Biochemist: The target is an adenine methyltransferase from Nitrobacteraceae, or possibly one domain of it: MALHEQCLGATNEWYTPAFVFEAMGETFDEDVSSPGQHVTPWIPALRFITNDSLSLIWKGFIWMNAPFGGRNGLVPWLQKFFDHGDGVALVPDRTSAPWWQVYAPQADAVLFVAPKLKFIGADGNPGTSPAQGTCLFAAGARAVAALKRAASLGLGTLMVPSDQRGTQ

The starting design is a 70-residue minibinder: MKETLIEFWARKDAKRAAAGKPSVYSLDDLTLEELRELLEIAESHRPAGMTPRSQRLQIERLRRLIREKQ

Folding the sequences together gives this model.
Amino acid sequence: MALHEQCLGATNEWYTPAFVFEAMGETFDEDVSSPGQHVTPWIPALRFITNDSLSLIWKGFIWMNAPFGGRNGLVPWLQKFFDHGDGVALVPDRTSAPWWQVYAPQADAVLFVAPKLKFIGADGNPGTSPAQGTCLFAAGARAVAALKRAASLGLGTLMVPSDQRGTQ
Amino acid sequence: MKETLIEFWARKDAKRAAAGKPSVYSLDDLTLEELRELLEIAESHRPAGMTPRSQRLQIERLRRLIREKQ
């Protein structure tokens, strides 16, 4: 039964606002956890994976708004994301969570978004659940450059994990 | 009134489901005519979740894809 592997995170968060993508100044080859183009038509991607994403091969520069409320949690998504190594992921800023502590050091950069994102529409309109604290993980040089641009435009604070390369 | 972005993708999704293909949407799989339709929609309407800058970036990508297919 495939219902347990659906990309519930995008539905639970509703929308990543367009200004996040604008701040990064990027387009993506794949949105790997898409709720469907009819739901999020502003996400700047060439391909959209709406189900069974963990079973597919990801290609190119990817965007991942991982479902943090899904049956399998974030771990399988973050593992695949960093194994892929070329993209930007949006995750809750739950820095004390085991998965955050495992995966954040693997990022080439982390941008802590401020203020908290509101998940309904471009204008942050009423009826929205309380805003969610989030951060962005970069994997690969293109992603790091995107987060640096976003930080320079005020999306949030960029930090780089220390001592992650293991050599000089 | 012209076809909306939602109507465009709903039609494409229905066609792919009827053909038994996975529900993976790719702009690379669109014909030149379909890309031009999508570009016209993108130029005429900005969804609530999109800023003017994001709209411009999306339009430029569609224009590039159209050039590459010609």

Where do they meet?

Structural biologist: The binder's first helix lies against the target's Gln37, His38 and Pro41. A short binder strand pairs with the target's Phe48, while a loop and the third helix reach its Glu22, Trp42 and Leu46. Every structure and binding effect here is inferred by computation, not observed.

Biochemist: The binder's Leu5, in the first helix, rests on the target's Pro41. What does L5D do to predicted affinity?

Structural biologist: It reduces it. No reliable pose emerges, perhaps because a charged carboxylate suits proline's nonpolar ring poorly.

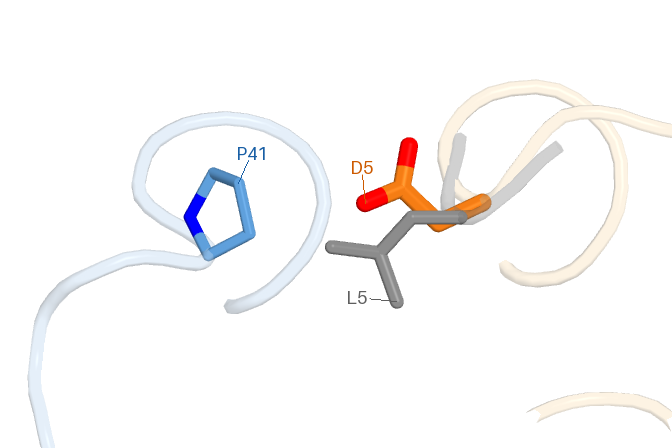
L5D beside the target's Pro41, with the old side chain gray, the new one orange and target residues blue. Here and below, any dashes link polar atoms that lie close in one sampled model; only those that persist from model to model count as bonds in the text.

Biochemist: Loop residue Met50 lies against the target's Pro41 and Trp42. Is it true that the M50R mutant is predicted to bind more poorly?

Structural biologist: Yes, and its placement is uncertain. Arginine probably brings charge where those rings favor a greasy partner.

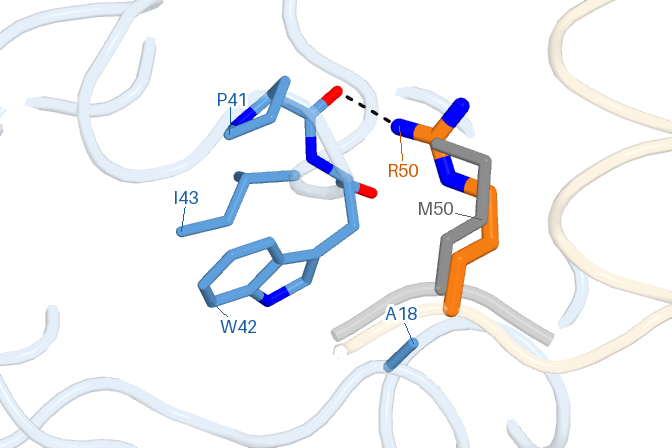
M50R with the target's Pro41 and Trp42.

Biochemist: Gly49, in the same loop, grazes the target's Ala18 and Trp42. How do you rate G49F?

Structural biologist: Most likely harmful to modelled binding, with no dependable pose. The loop may need glycine's flexibility or small size.

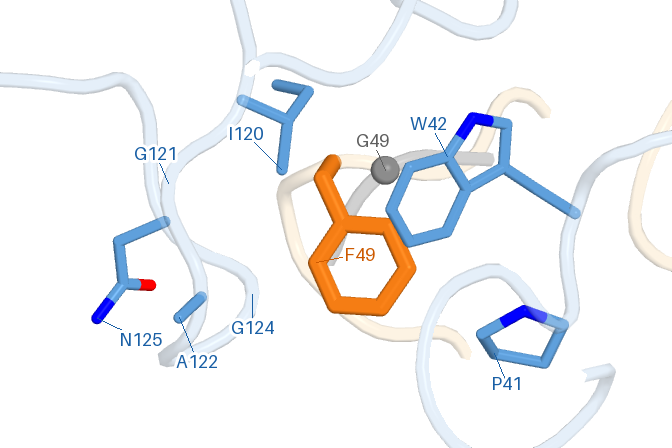
G49F near the target's Pro41, Trp42 and Gly124.

Biochemist: Leu27 packs and pairs backbones with the target's Leu46, while third-helix Ser54 skims its Ala18 and Glu22. Does L27V with S54P compromise recognition?

Structural biologist: Yes, in the prediction, which settles on no clear pose. Valine has less reach and proline can disturb a helix, so either could be responsible.

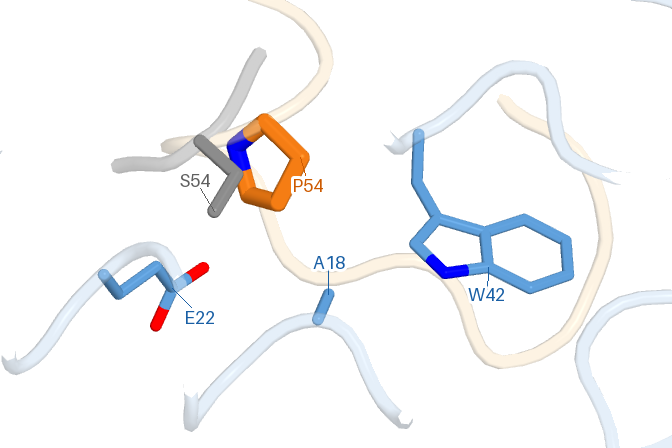
S54P with the target's Ala18, Glu22 and Trp42.

Biochemist: Arg61, in the third helix, has no consistent target contact. Is R61Q enhancing, neutral or detrimental?

Structural biologist: Strongly enhancing for predicted affinity, so this becomes the parent sequence, the design we edit next. Gln61 only brushes the target's Ala45 and Leu46, but the binder's Ala48 now meets target Gly124, and its Ser54 meets Trp42. Shedding a long, charged side chain may let the binder settle, though the contacts hardly explain so large a gain.

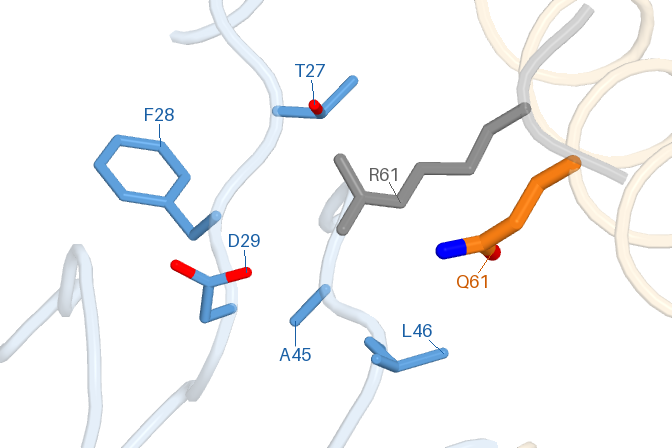
R61Q near the target's Asp29, Ala45 and Leu46.

Biochemist: Leu5 now touches the target's His38 and Pro41, and third-helix Arg53 leans on its Glu22. Is L5P with R53K an improvement?

Structural biologist: No, a big predicted step backward, without a trustworthy pose. Proline may distort the first helix, but the lysine could contribute too.

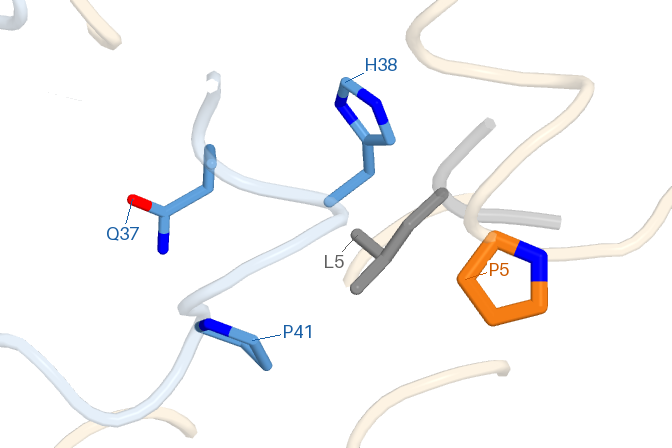
L5P with the target's Gln37, His38 and Pro41.

Biochemist: Take Leu5 again, plus loop residue Ala48, which sits on the target's Gly124. What do L5M and A48M do to computed affinity?

Structural biologist: They lower it. Met48 adds contact with the target's Asn125, and binder Asp13 hydrogen-bonds to target His38, but Met5 retains only Pro41. Extra contacts need not mean a better fit.

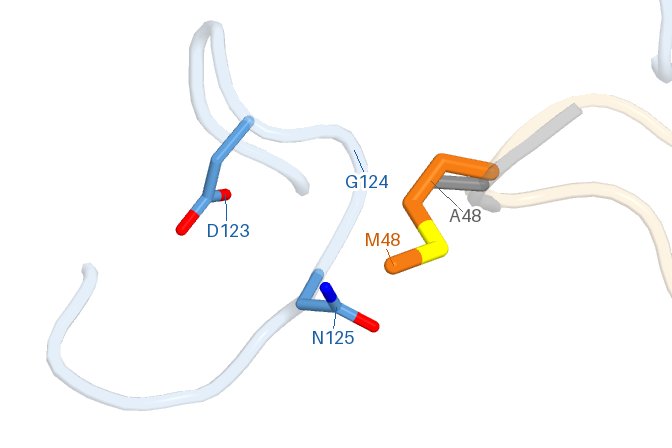
A48M with the target's Asp123, Gly124 and Asn125.

Biochemist: Strand residue Tyr25 covers the target's Phe48 and Thr50, and Leu27, just past the strand, its Leu46 and Phe48. Is the Y25M, L27Y mutant expected to bind more poorly?

Structural biologist: No, it is predicted to bind more strongly, and becomes the parent sequence. Both positions keep their packing and backbone hydrogen bonds. Met25 also reaches the target's Gly36 and Gln37, while Tyr27 packs against and hydrogen-bonds to Gln37. Together they probably tie the strand pairing to this neighboring patch.

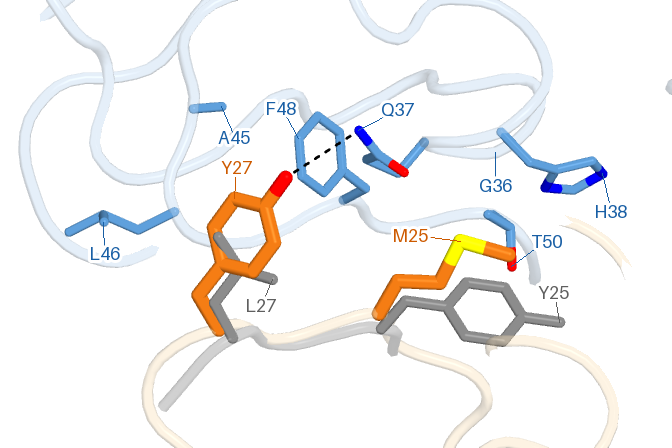
Y25M and L27Y with the target's Gly36, Gln37, Leu46, Phe48 and Thr50.

Biochemist: Ser54 nestles against the target's Trp42. How would you rate S54V?

Structural biologist: Very harmful to predicted binding, leaving no convincing pose. Branched valine may crowd a spot where serine fits.

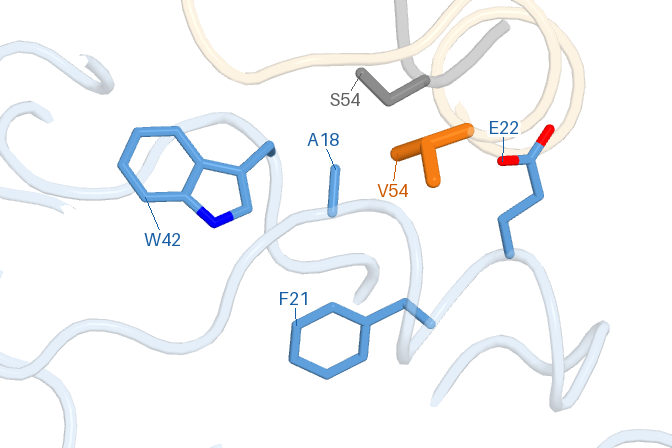
S54V with the target's Ala18, Glu22 and Trp42.

Biochemist: First-helix Ile6 touches the target's His38, and Met50 spans its Pro41 and Trp42. Does I6V with M50I compromise recognition?

Structural biologist: Yes, severely in the model. Val6 still touches His38, but Ile50 loses Pro41. Methionine's reach may matter, although the edits aren't separated.

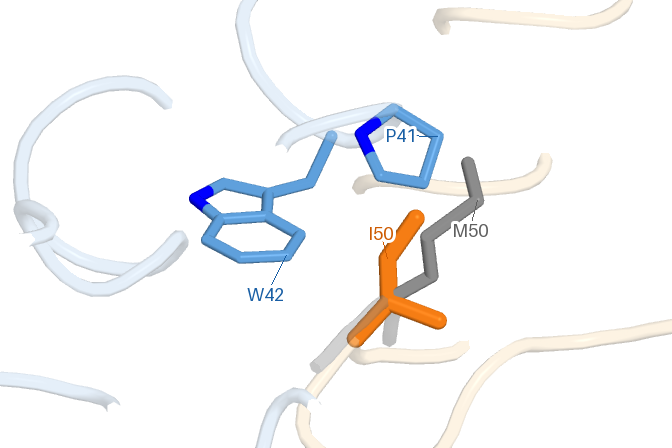
M50I with the target's Pro41 and Trp42.

Biochemist: Met25 contacts the target's Gly36, Gln37, Phe48 and Thr50, and Gln61 now rests on its Leu46. How do you classify the reversions M25Y and Q61R?

Structural biologist: Strongly detrimental, by prediction. Arg61 hydrogen-bonds to the target's Ala45 backbone, but Tyr25 misses Gly36 and Gln37. The salt bridge from binder Asp28 to target Arg47 also goes, as does binder Trp9's hydrogen bond to Gln37. So Tyr27 alone apparently cannot sustain the earlier gains.

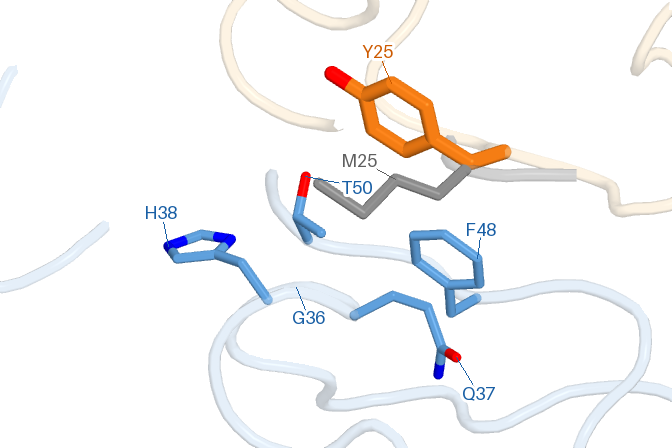
M25Y with the target's Gly36, Gln37, Phe48 and Thr50.

Biochemist: Tyr27 engages the target's Gln37, Leu46 and Phe48, while third-helix Arg64 grazes Leu46. Does Y27W with R64K improve on the parent sequence?

Structural biologist: No, predicted binding falls. Lys64 makes no lasting contact, and Trp27 keeps Leu46 and Phe48 but loses Gln37. I suspect the missing tyrosine hydroxyl.

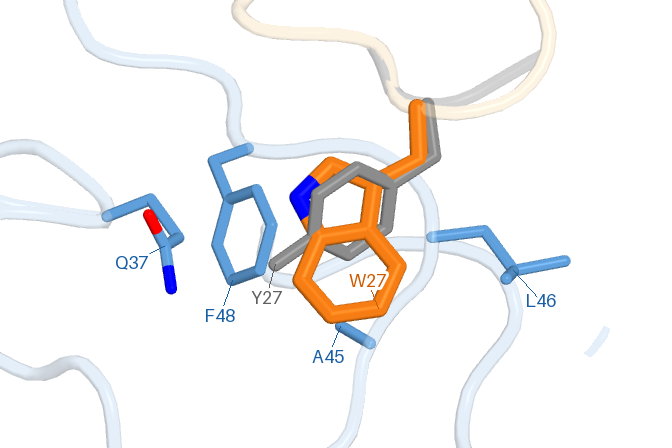
Y27W with the target's Gln37, Leu46 and Phe48.

Biochemist: Leu5 currently rests on the target's His38. What does L5Q do to predicted affinity?

Structural biologist: It cuts it sharply. Gln5 leaves His38 and merely skims Pro41, and the binder's Trp9 and Ser23 lose hydrogen bonds to the target. Leucine's nonpolar shape may steady the wider interface.

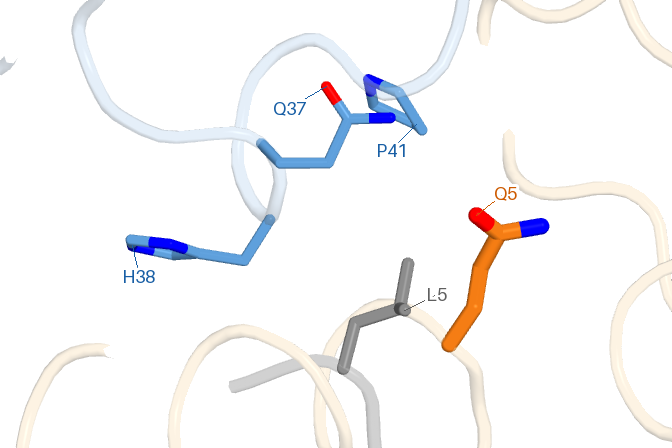
L5Q with the target's Gln37, His38 and Pro41.

Biochemist: Arg64 makes only glancing contact with the target's Leu46. Is the R64G mutant predicted to bind more poorly?

Structural biologist: No, computed binding is comparable, and the parent sequence stays. Gly64 has no regular partner, and binder Gln61 trades the target's Leu46 for a hydrogen bond to the Ala45 backbone. Arg64 seems to contribute little.

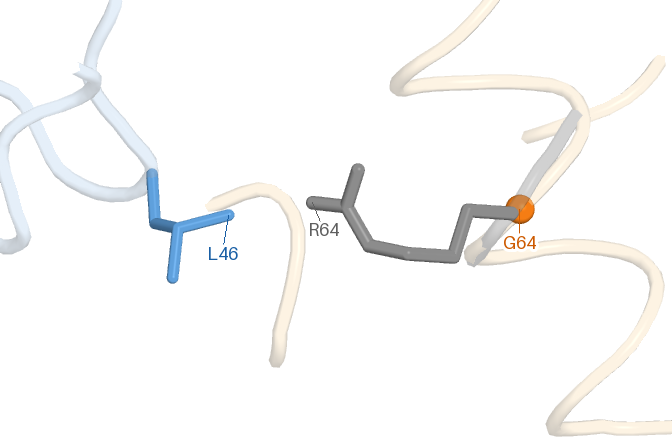
R64G with the target's Leu46.

Biochemist: Tyr27 bridges the target's Gln37, Leu46 and Phe48, and loop residue Pro47 lies on its Pro41. How do you rate Y27K with P47N?

Structural biologist: Very harmful in the prediction, with no reliable placement. Both swap a packing ring for a more polar side chain, and either might explain it.

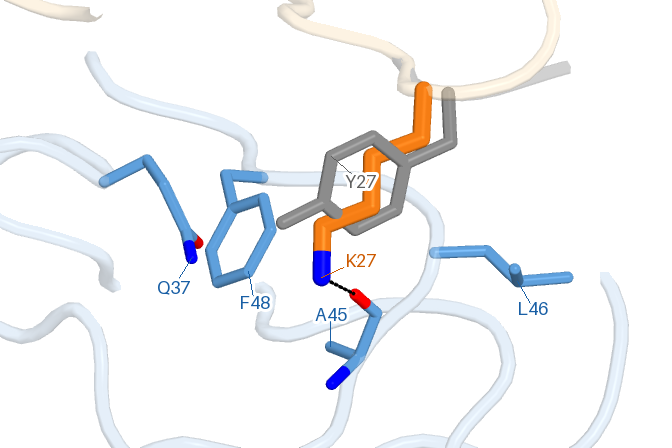
Y27K with the target's Gln37, Leu46 and Phe48.

Biochemist: Met25 stretches from the target's Gly36 to Thr50, and its strand neighbor Ser26 touches target Arg47. Does M25L with S26N compromise recognition?

Structural biologist: Yes, predicted recognition suffers greatly. Asn26 still touches Arg47, but Leu25 keeps only Phe48. The binder also loses its Asp28 salt bridge and Gln58's hydrogen bond to the target's Pro41 backbone.

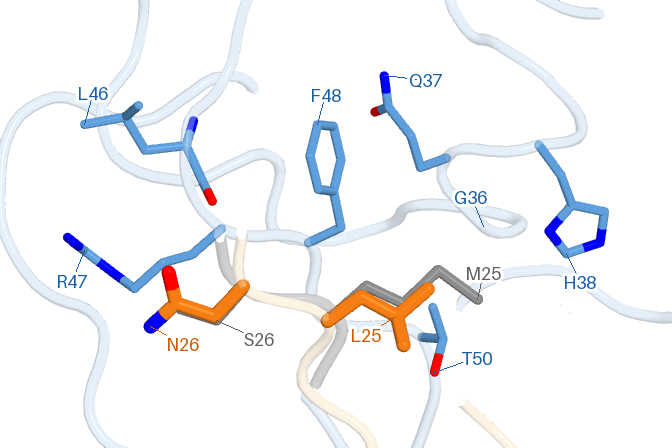
M25L and S26N with the target's Gln37, Arg47, Phe48 and Thr50.

Biochemist: And M25L alone, against those same Met25 contacts: enhancing, neutral or detrimental?

Structural biologist: Detrimental to modelled binding, though less so, suggesting S26N added harm. Leu25 again loses the target's Gly36, Gln37 and Thr50. Methionine's flexible, unbranched chain seems to span this patch better than leucine or tyrosine.

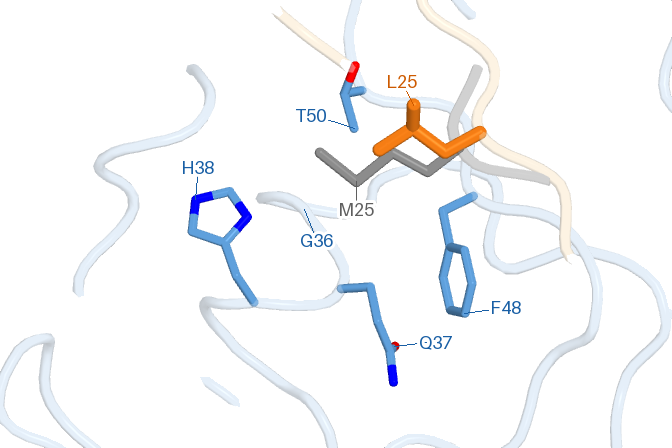
M25L with the target's Gly36, Gln37, Phe48 and Thr50.

Biochemist: Ser23, in the loop before the strand, hydrogen-bonds to the target's Thr50. Is S23N an improvement?

Structural biologist: Yes, a predicted improvement, and we keep it. Asn23 pairs backbones with Thr50, packs against the target's Asn51 and hydrogen-bonds to that residue's backbone. This probably extends the strand pairing, outweighing lost packing on the target's Ile49 and Leu56.

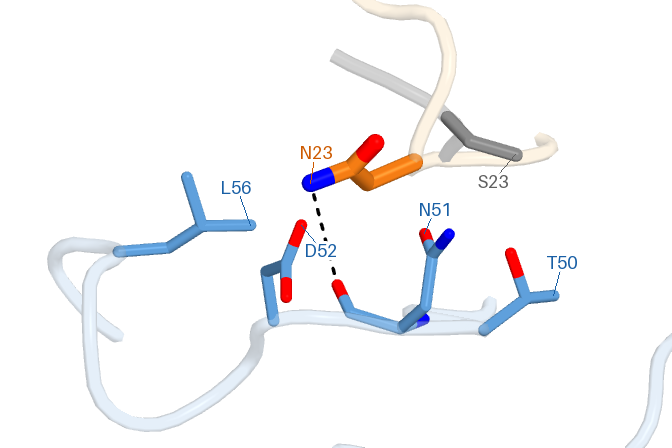
S23N with the target's Thr50 and Asn51.

Biochemist: Which design is best overall?

Structural biologist: The one carrying S23N, Y25M, L27Y and R61Q, with a confidently modelled interface and far better predicted binding than the start: MKETLIEFWARKDAKRAAAGKPNVMSYDDLTLEELRELLEIAESHRPAGMTPRSQRLQIEQLRRLIREKQ

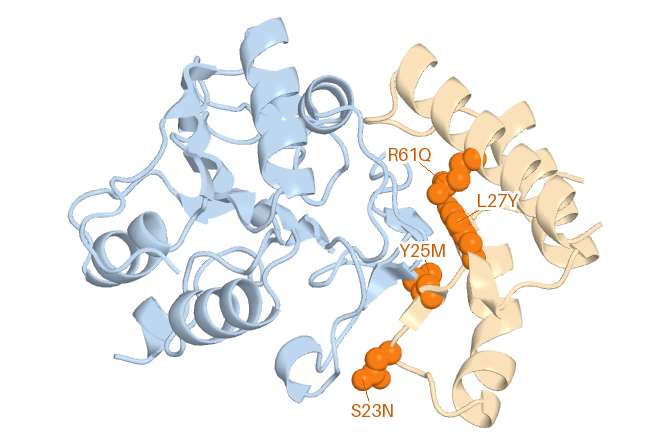
The final complex, target pale blue and binder pale orange, with side chains that differ from the start as orange spheres.

Biochemist: So what does this target want?

Structural biologist: The predictions favor backbone pairing along the target's Leu46, Phe48 and Thr50, supported by an amide at binder position 23, flexible methionine at 25 and tyrosine at 27, the latter two reaching target Gln37. They favor nonpolar Leu5 and Met50 against the target's His38, Pro41 and Trp42, small residues at binder positions 49 and 54, and neutral glutamine over arginine at 61. Position 64 looks tolerant. They disfavor polar or charged replacements at 5 and 50, leucine at 25, bulk beside the target's Trp42 and, less certainly, prolines within the binder's helices.